# Nanobody substitutions against a Desulfovermiculus BON domain-containing protein

Target, a BON domain-containing protein from Desulfovermiculus: MDQDSHRQDPSFQEEMEHLSDEEAEEAIWDRIVDQAEVDMENLHLQCQNGVVSVEGLLPSALQYHELMRVLRDELNLEHVVDRIRIQDEVNLGDDEDLDLYIPDEE

Starting nanobody, numbered sequentially along its chain: EVQLQASGGGLVQPGGSLRLSCAASGISSYFLRMSWYRQAPGKQREVVATISINRIPEYQDSVEGRFTISRDMAKNTVYLQMNSLKPEDTAVYFCNAVYLTSSRPEYWGQGTQVTVSS

All structures and binding outcomes described here were predicted by computer, not measured.

## Variant 1: Y30G and R33Y

Both substitutions fell in the nanobody's CDR1. Tyr30 had rested against Asp30 and Val33 of a target helix and hydrogen-bonded to its Asp34, while Arg33 formed a salt bridge with Glu41 in the target loop that follows.

The variant scored far below the starting design and could not be placed reliably on the target. Losing an aromatic ring and a charge pair together may have left CDR1 with too little to hold on to.

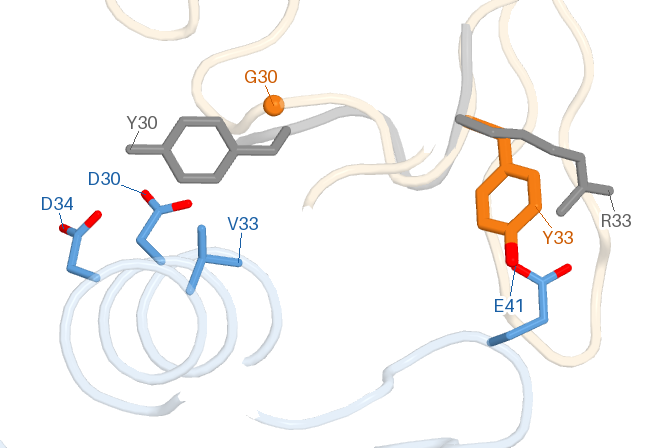
Y30G and R33Y laid onto the earlier design's pose, with old side chains in gray, new ones in orange and target Asp30, Val33, Asp34 and Glu41 in blue. The close-ups each come from a single predicted structure, whose polar contacts are dashed; the discussion ignores those that don't recur across predictions.

## Variant 2: S28R and I53V

In the starting design, CDR1 Ser28 only grazed target Glu26 and Asp30. Ile53, in CDR2, lay against target Val33 and Met40.

This pair was predicted to bind better and became the best design so far. Arg28 made a salt bridge with target Glu26, Val53 kept both of the isoleucine's contacts, and nanobody Leu100 gained a backbone hydrogen bond to target Trp29. A long, positive side chain beside an acidic helix is the likeliest explanation, although the two substitutions were not tested separately.

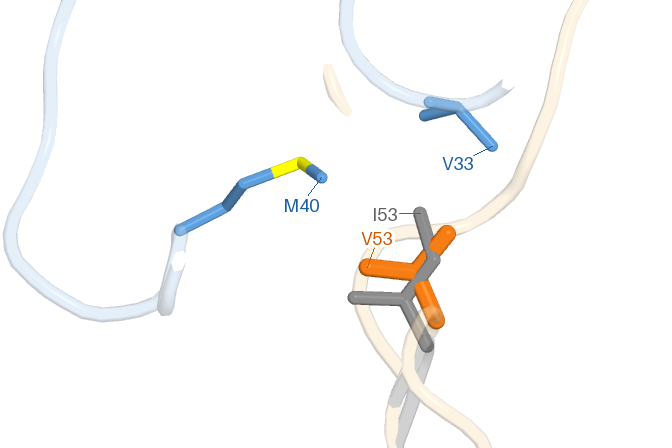
I53V beside target Val33 and Met40.

## Variant 3: Y30R and Y99R

Arginine replaced two nanobody tyrosines: Tyr30, on target Asp30, Val33 and Asp34, and CDR3 Tyr99, which touched and hydrogen-bonded to target Glu26.

Predicted affinity was much lower than for variant 2. Both arginines found target partners, Arg30 pairing with Asp34 and Arg99 with Glu22 and Glu26. However, the Tyr30 packing was gone, as were the nanobody's Arg28 salt bridge and the bond from its Ser29 to target Asp30. The new charges seem to have displaced useful contacts, so an acidic surface need not reward every arginine.

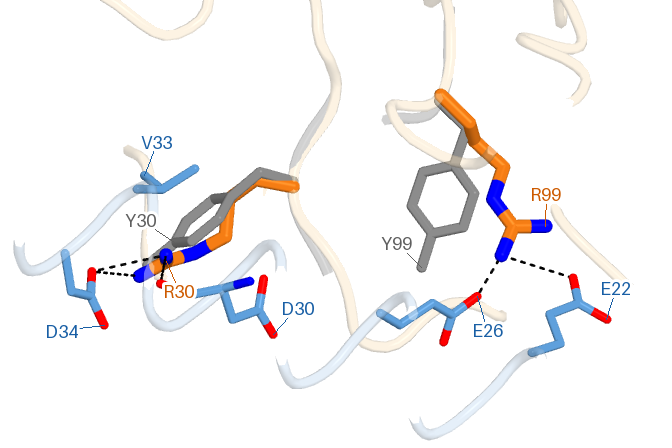
Y30R and Y99R with target Glu22, Glu26, Asp30, Val33 and Asp34.

## Variant 4: Y99R and L100Y

These neighbors lay in CDR3, where Tyr99 contacted target Glu26 and Leu100 leaned on target Trp29, also forming a backbone hydrogen bond with it.

By the score, the variant was far inferior to variant 2, and the nanobody shifted on the target. Tyr100 reached target Trp29 and Leu45 and bonded to the Leu45 backbone, but nanobody Leu32 left target Met40. As in variant 3, Arg99 paired with target Glu26 while Arg28 lost it, suggesting that the two arginines competed for one carboxylate.

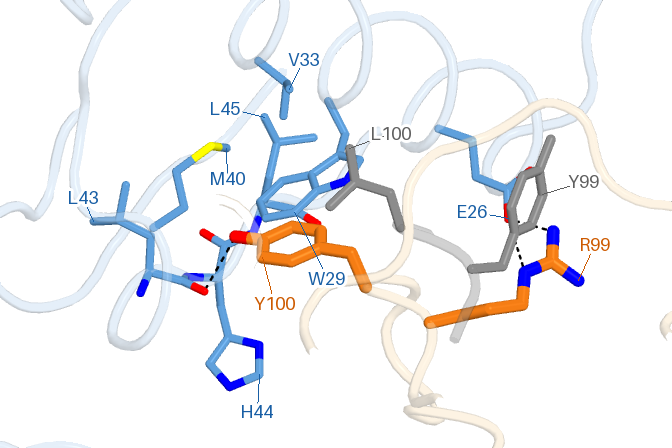
Y99R and L100Y with target Glu26, Trp29, Met40, Leu43 and Leu45.

## Variant 5: R28N and R33N

Asparagine replaced both CDR1 arginines, which had formed salt bridges from position 28 to target Glu26 and from position 33 to target Glu41.

The substitutions were predicted to destabilize the complex severely relative to variant 2, and no dependable binding mode emerged. Asparagine is short and neutral, so it could restore neither charge pair.

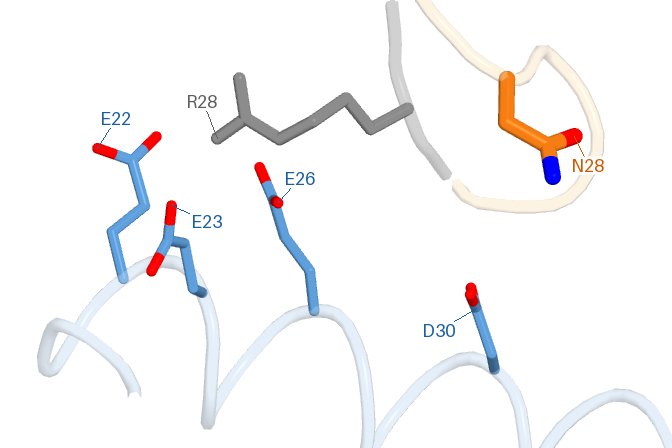
R28N laid onto the earlier design's pose, near target Glu22, Glu23, Glu26 and Asp30.

## Variant 6: S29Q and R33H

Nanobody Ser29 had sat against target Glu26 and hydrogen-bonded to target Asp30, while Arg33 paired with target Glu41.

This variant scored well below variant 2, with its position on the target uncertain. Glutamine may be too long for the serine's place against the helix, and histidine, mostly uncharged at neutral pH, is a poor stand-in for arginine.

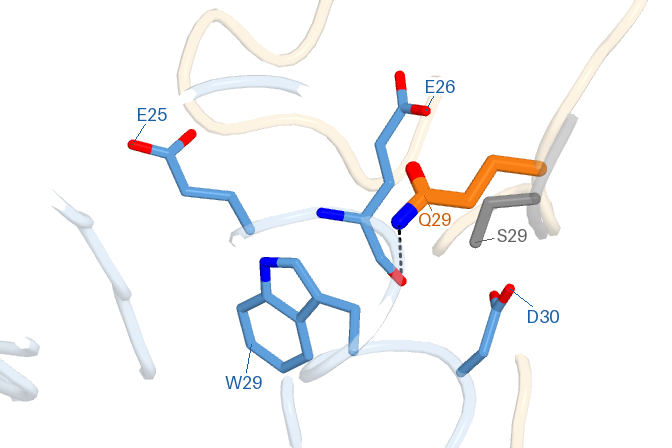
S29Q with target Glu25, Glu26, Trp29 and Asp30.

## Variant 7: Y30D and R33K

The nanobody's Tyr30, lying on target Asp30, Val33 and Asp34, became aspartate. Its Arg33, the partner of target Glu41, became lysine.

Binding was predicted to be far worse than for variant 2, and the docking was unresolved. A carboxylate beside two target aspartates would probably be repelled. Lysine preserved the positive charge, but this pairing could not show whether it would have served on its own.

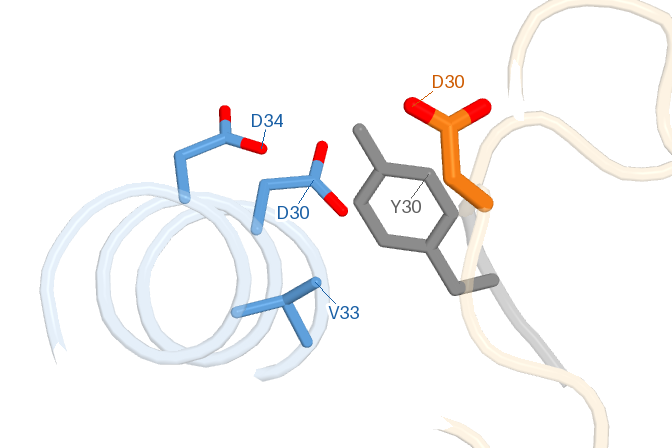
Y30D laid onto the earlier design's pose, beside target Asp30, Val33 and Asp34.

## Variant 8: R28F and L32H

In CDR1, Arg28 had bridged to target Glu26, and Leu32 had nestled against Met40 and Glu41 of the target loop.

The result was markedly inferior to variant 2 by the score and gave no trustworthy complex. Phenylalanine offers a carboxylate no complementary charge, and histidine puts a polar ring where an aliphatic side chain met methionine. Either could have contributed.

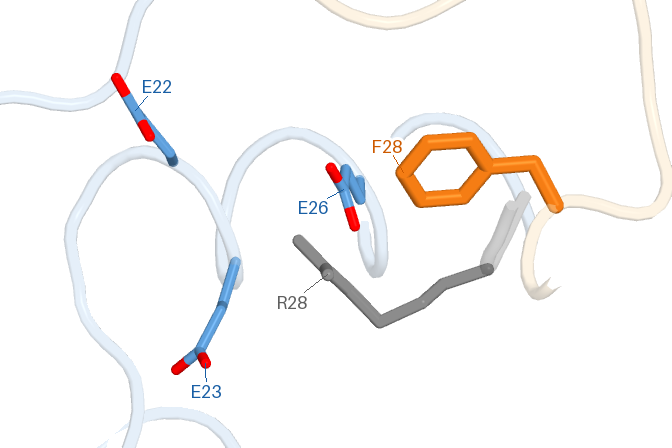
R28F near target Glu22, Glu23 and Glu26.

## Variant 9: S29R and Y30I

These adjacent nanobody residues both faced the target helix, Ser29 hydrogen-bonding to its Asp30 and Tyr30 to its Asp34 while covering Asp30 and Val33.

Predicted affinity fell far below that of variant 2, and the nanobody had no well-defined placement. Arginine suits the local charge but may not fit where serine did, and isoleucine supplies neither a flat ring nor a hydroxyl.

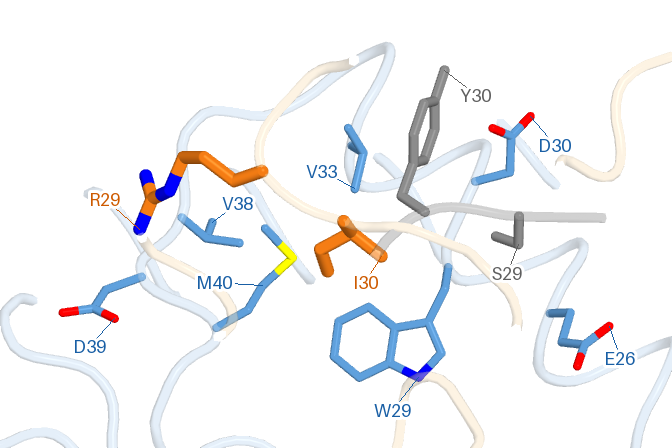
S29R and Y30I with target Glu26, Trp29, Asp30, Val33 and Met40.

## Variant 10: R28L and R33V

Aliphatic side chains replaced the nanobody arginines that had paired with target Glu26 and Glu41.

The variant was predicted to bind much worse than variant 2, again without a credible arrangement of the two chains. As in variant 5, neither salt bridge was possible. Since the starting design had docked with serine at 28, the loss of Arg33 is the stronger suspect.

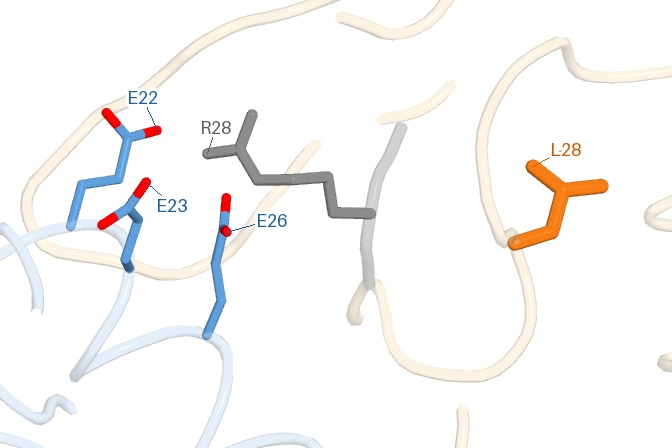
R28L laid onto the earlier design's pose, near target Glu22, Glu23 and Glu26.

## Variant 11: N54Y and S102Y

CDR2 Asn54 had hydrogen-bonded to the backbone of target Val38, and CDR3 Ser102 to target Glu25.

With tyrosine at both sites, the design scored far below variant 2 and its orientation was left in doubt. Tyrosine can also donate a hydrogen bond, but from much farther out, so the rings may have crowded places suited to short polar groups.

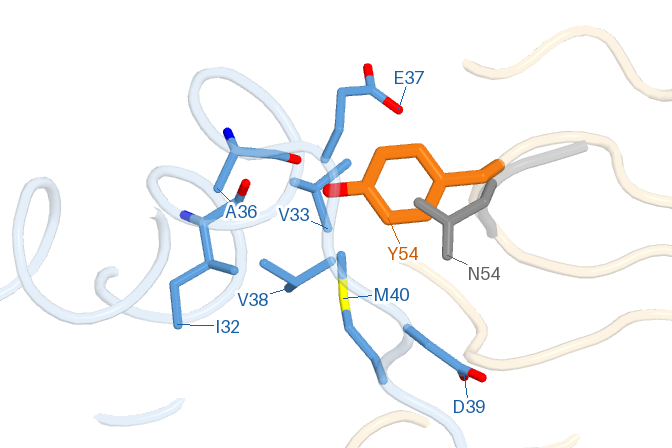
N54Y laid onto the earlier design's pose, among target Val33, Ala36, Glu37, Val38, Asp39 and Met40.

## Variant 12: Y30L and Y99F

Each substitution removed a nanobody hydroxyl. Tyr30 had hydrogen-bonded to target Asp34 and Tyr99 to target Glu26, and both also packed against the helix.

The prediction was for a strongly destabilized complex compared with variant 2, with no settled geometry. Hydrophobic bulk alone apparently did not suffice on this acidic helix, though position 30 also lost its ring and the effects cannot be separated.

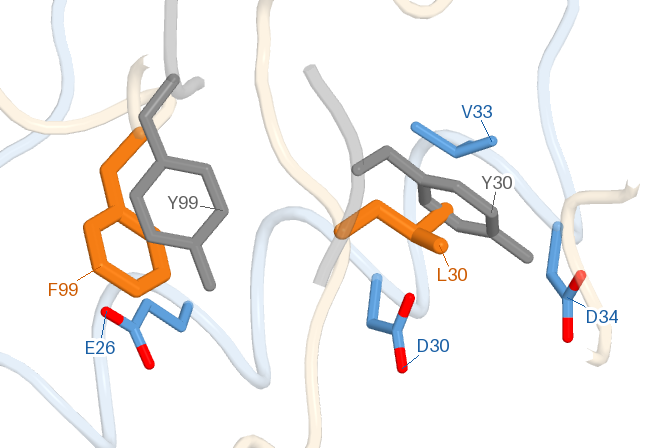
Y30L and Y99F with target Glu26, Asp30, Val33 and Asp34.

## Variant 13: V53I and T101S

Nanobody Val53, against target Val33 and Met40, returned to isoleucine. CDR3 Thr101, which only brushed target Glu22, Glu25, Glu26 and Trp29, lost a methyl group.

Small as these changes were, predicted affinity was far lower than for variant 2 and the docking became unreliable. The contacts do not explain this. Isoleucine had been tolerated in the starting design, which casts some suspicion on Ser101.

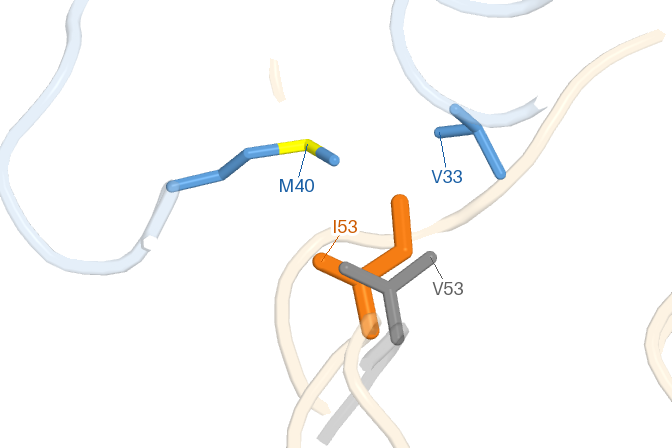
V53I beside target Val33 and Met40.

## Variant 14: R28T and I56G

Nanobody Arg28 had supplied the salt bridge to target Glu26, whereas CDR2 Ile56 had no consistent contact with the target.

The pair proved far inferior to variant 2 by the score and yielded no convincing binding mode. Threonine gave up the charge pair, but the similar serine had allowed docking at the start, so glycine may also have loosened CDR2.

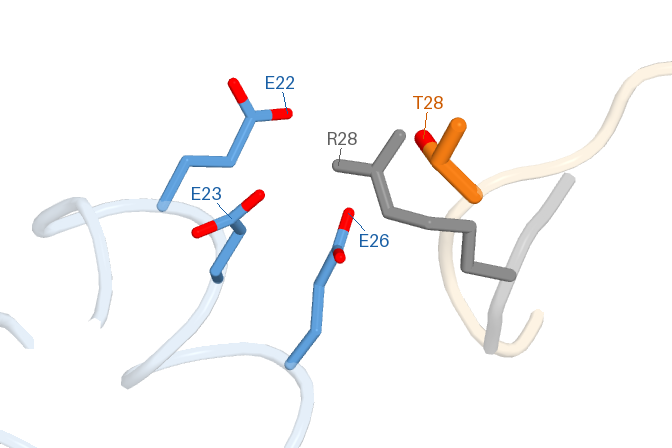
R28T laid onto the earlier design's pose, near target Glu22, Glu23 and Glu26.

## Variant 15: Y99I and S102I

Isoleucine replaced two CDR3 hydrogen-bonding residues, Tyr99 at target Glu26 and Ser102 at target Glu25.

Much worse binding was predicted than for variant 2, and the interface could not be assigned with confidence. Nonpolar branches facing two glutamates would plausibly shield them from water without offering a hydrogen bond in return.

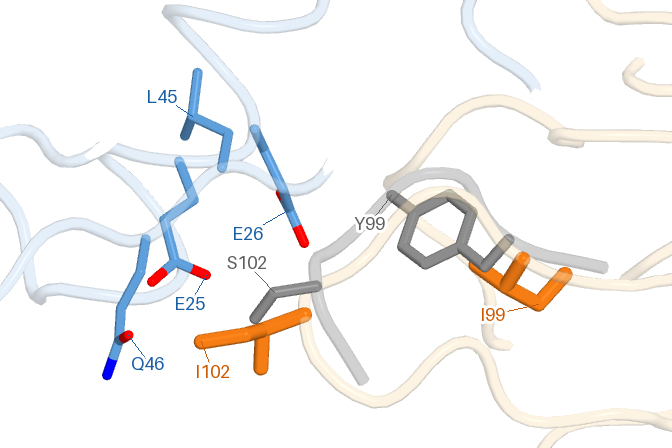
Y99I and S102I with target Glu25, Glu26, Leu45 and Gln46.

## Variant 16: L32I and R33T

Both nanobody residues had addressed the target loop, Leu32 lying on its Met40 and Glu41 and Arg33 pairing with that same glutamate.

This design scored far below variant 2 and found no clear seat on the target. Isoleucine retained the hydrophobic character, so the missing charge is the more obvious cause, although two adjacent beta-branched residues could also have reshaped the end of CDR1.

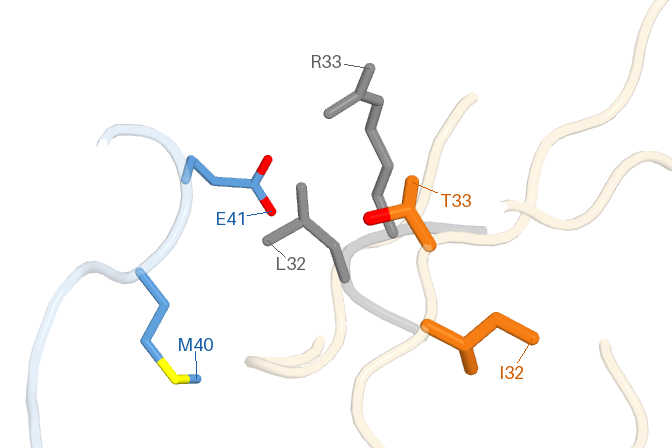
L32I and R33T beside target Met40 and Glu41.

## Variant 17: I56A and L100Y

CDR2 Ile56 had made no lasting target contact. CDR3 Leu100 had rested on target Trp29 and formed a backbone hydrogen bond with it.

The variant was predicted to bind better than variant 2 and became the best design so far. Ala56 stayed clear of the target, while Tyr100 packed among target Trp29, Met40 and Leu45 and hydrogen-bonded to the backbone of Leu43 and Leu45. Nanobody Arg28 added a salt bridge to target Glu22, and Tyr30 gained contacts with target Trp29. In exchange, nanobody Leu32 and Val53 left target Met40, and Tyr99 lost its bond to target Glu26.

Tyrosine seems well suited to a hydrophobic site edged by the backbone of a strand. The same substitution had appeared in variant 4, which suggests that Arg99 was the liability there, though a contribution from Ala56 here cannot be excluded.

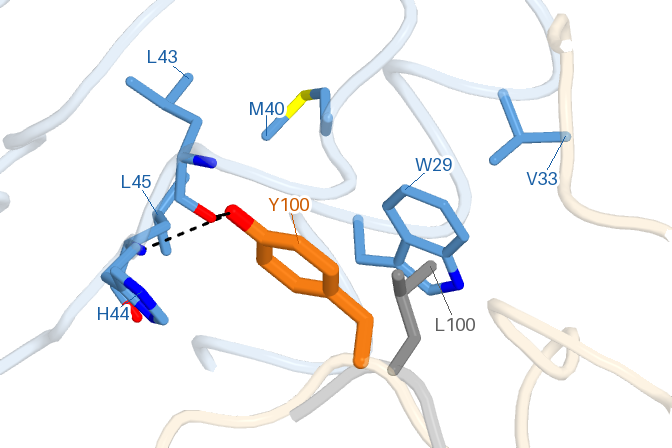
L100Y among target Trp29, Val33, Met40, Leu43, His44 and Leu45.

## Variant 18: Y30M and S103T

In variant 17, nanobody Tyr30 spanned target Trp29, Asp30, Val33 and Asp34, with backbone hydrogen bonds to the first two and a further bond to Asp34. CDR3 Ser103 merely skimmed target Glu22.

These substitutions were predicted to destabilize the complex greatly compared with variant 17. Met30 held on to target Val33 alone, Thr103 made no regular contact, and Arg28 lost target Glu22. Nanobody Leu32 and Tyr99 regained earlier contacts, evidently without making up the difference. The flexible methionine probably could not reproduce the tyrosine's broad, hydrogen-bonded footprint.

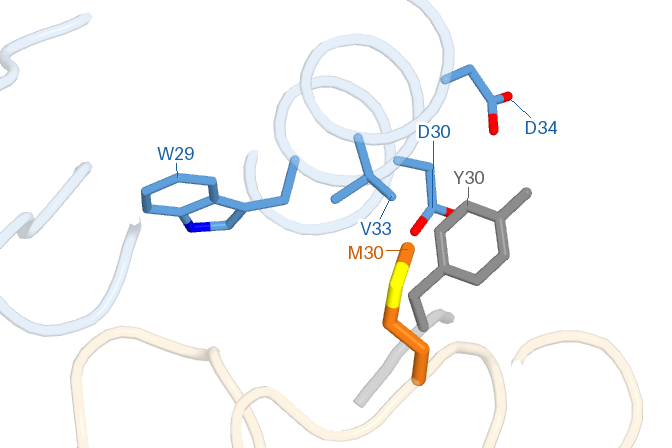
Y30M with target Trp29, Asp30, Val33 and Asp34.

## Variant 19: Y100M and P105G

In CDR3, Tyr100 had lain among target Trp29, Met40 and Leu45 and bonded to the strand backbone. Pro105 had only marginal contact with target Glu22.

Predicted affinity was far lower than for variant 17. Like the earlier leucine, Met100 engaged only target Trp29, and Gly105 had no stable contact. Nanobody Leu32 and Val53 returned to target Met40, while Arg28 lost target Glu22 and Tyr30 lost target Trp29. This reversal supports Tyr100 as the source of the rearrangement in variant 17, although replacing proline with glycine may also have made CDR3 floppier.

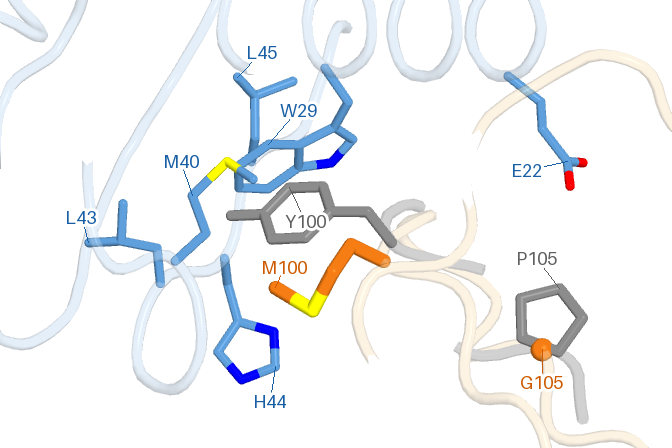
Y100M and P105G with target Glu22, Trp29, Met40, Leu43, His44 and Leu45.

## The best design and what the target favors

Variant 17 was the best overall, carrying S28R, I53V, I56A and L100Y. It scored far above the starting design, with a confidently predicted interface.

Its sequence was: EVQLQASGGGLVQPGGSLRLSCAASGIRSYFLRMSWYRQAPGKQREVVATISVNRAPEYQDSVEGRFTISRDMAKNTVYLQMNSLKPEDTAVYFCNAVYYTSSRPEYWGQGTQVTVSS

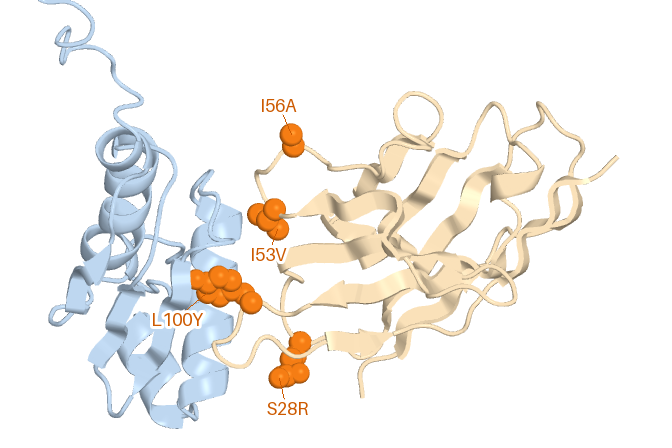
The whole final complex, with the target in pale blue, the nanobody in pale orange and side chains that differ from the start as orange spheres.

The predictions favored two nanobody tyrosines around target Trp29. Tyr30 covered the helix and hydrogen-bonded to target Asp34, and Tyr100 joined the target's hydrophobic Met40 and Leu45 to hydrogen bonds with its strand backbone. Aliphatic Leu32 and Val53 of the nanobody completed the packing on Trp29.

Around this core, they favored well-spaced nanobody arginines: Arg28 for target Glu22 and Glu26, Arg33 for Glu41, Arg55 for Asp39, and Arg104 for His44 and the nearby backbone. Short polar side chains suited the close approaches, with nanobody Ser29 at target Asp30, Ser52 at Glu41, Asn54 at the Val38 backbone, and Thr101 and Ser102 at Glu25.

The predictions argued against replacing nanobody Tyr30 or Arg33, removing the charge at 28, adding a competing arginine at 99, or putting bulky residues at 29, 54 or 102. Because every variant changed two positions, these preferences remain inferences from pairs.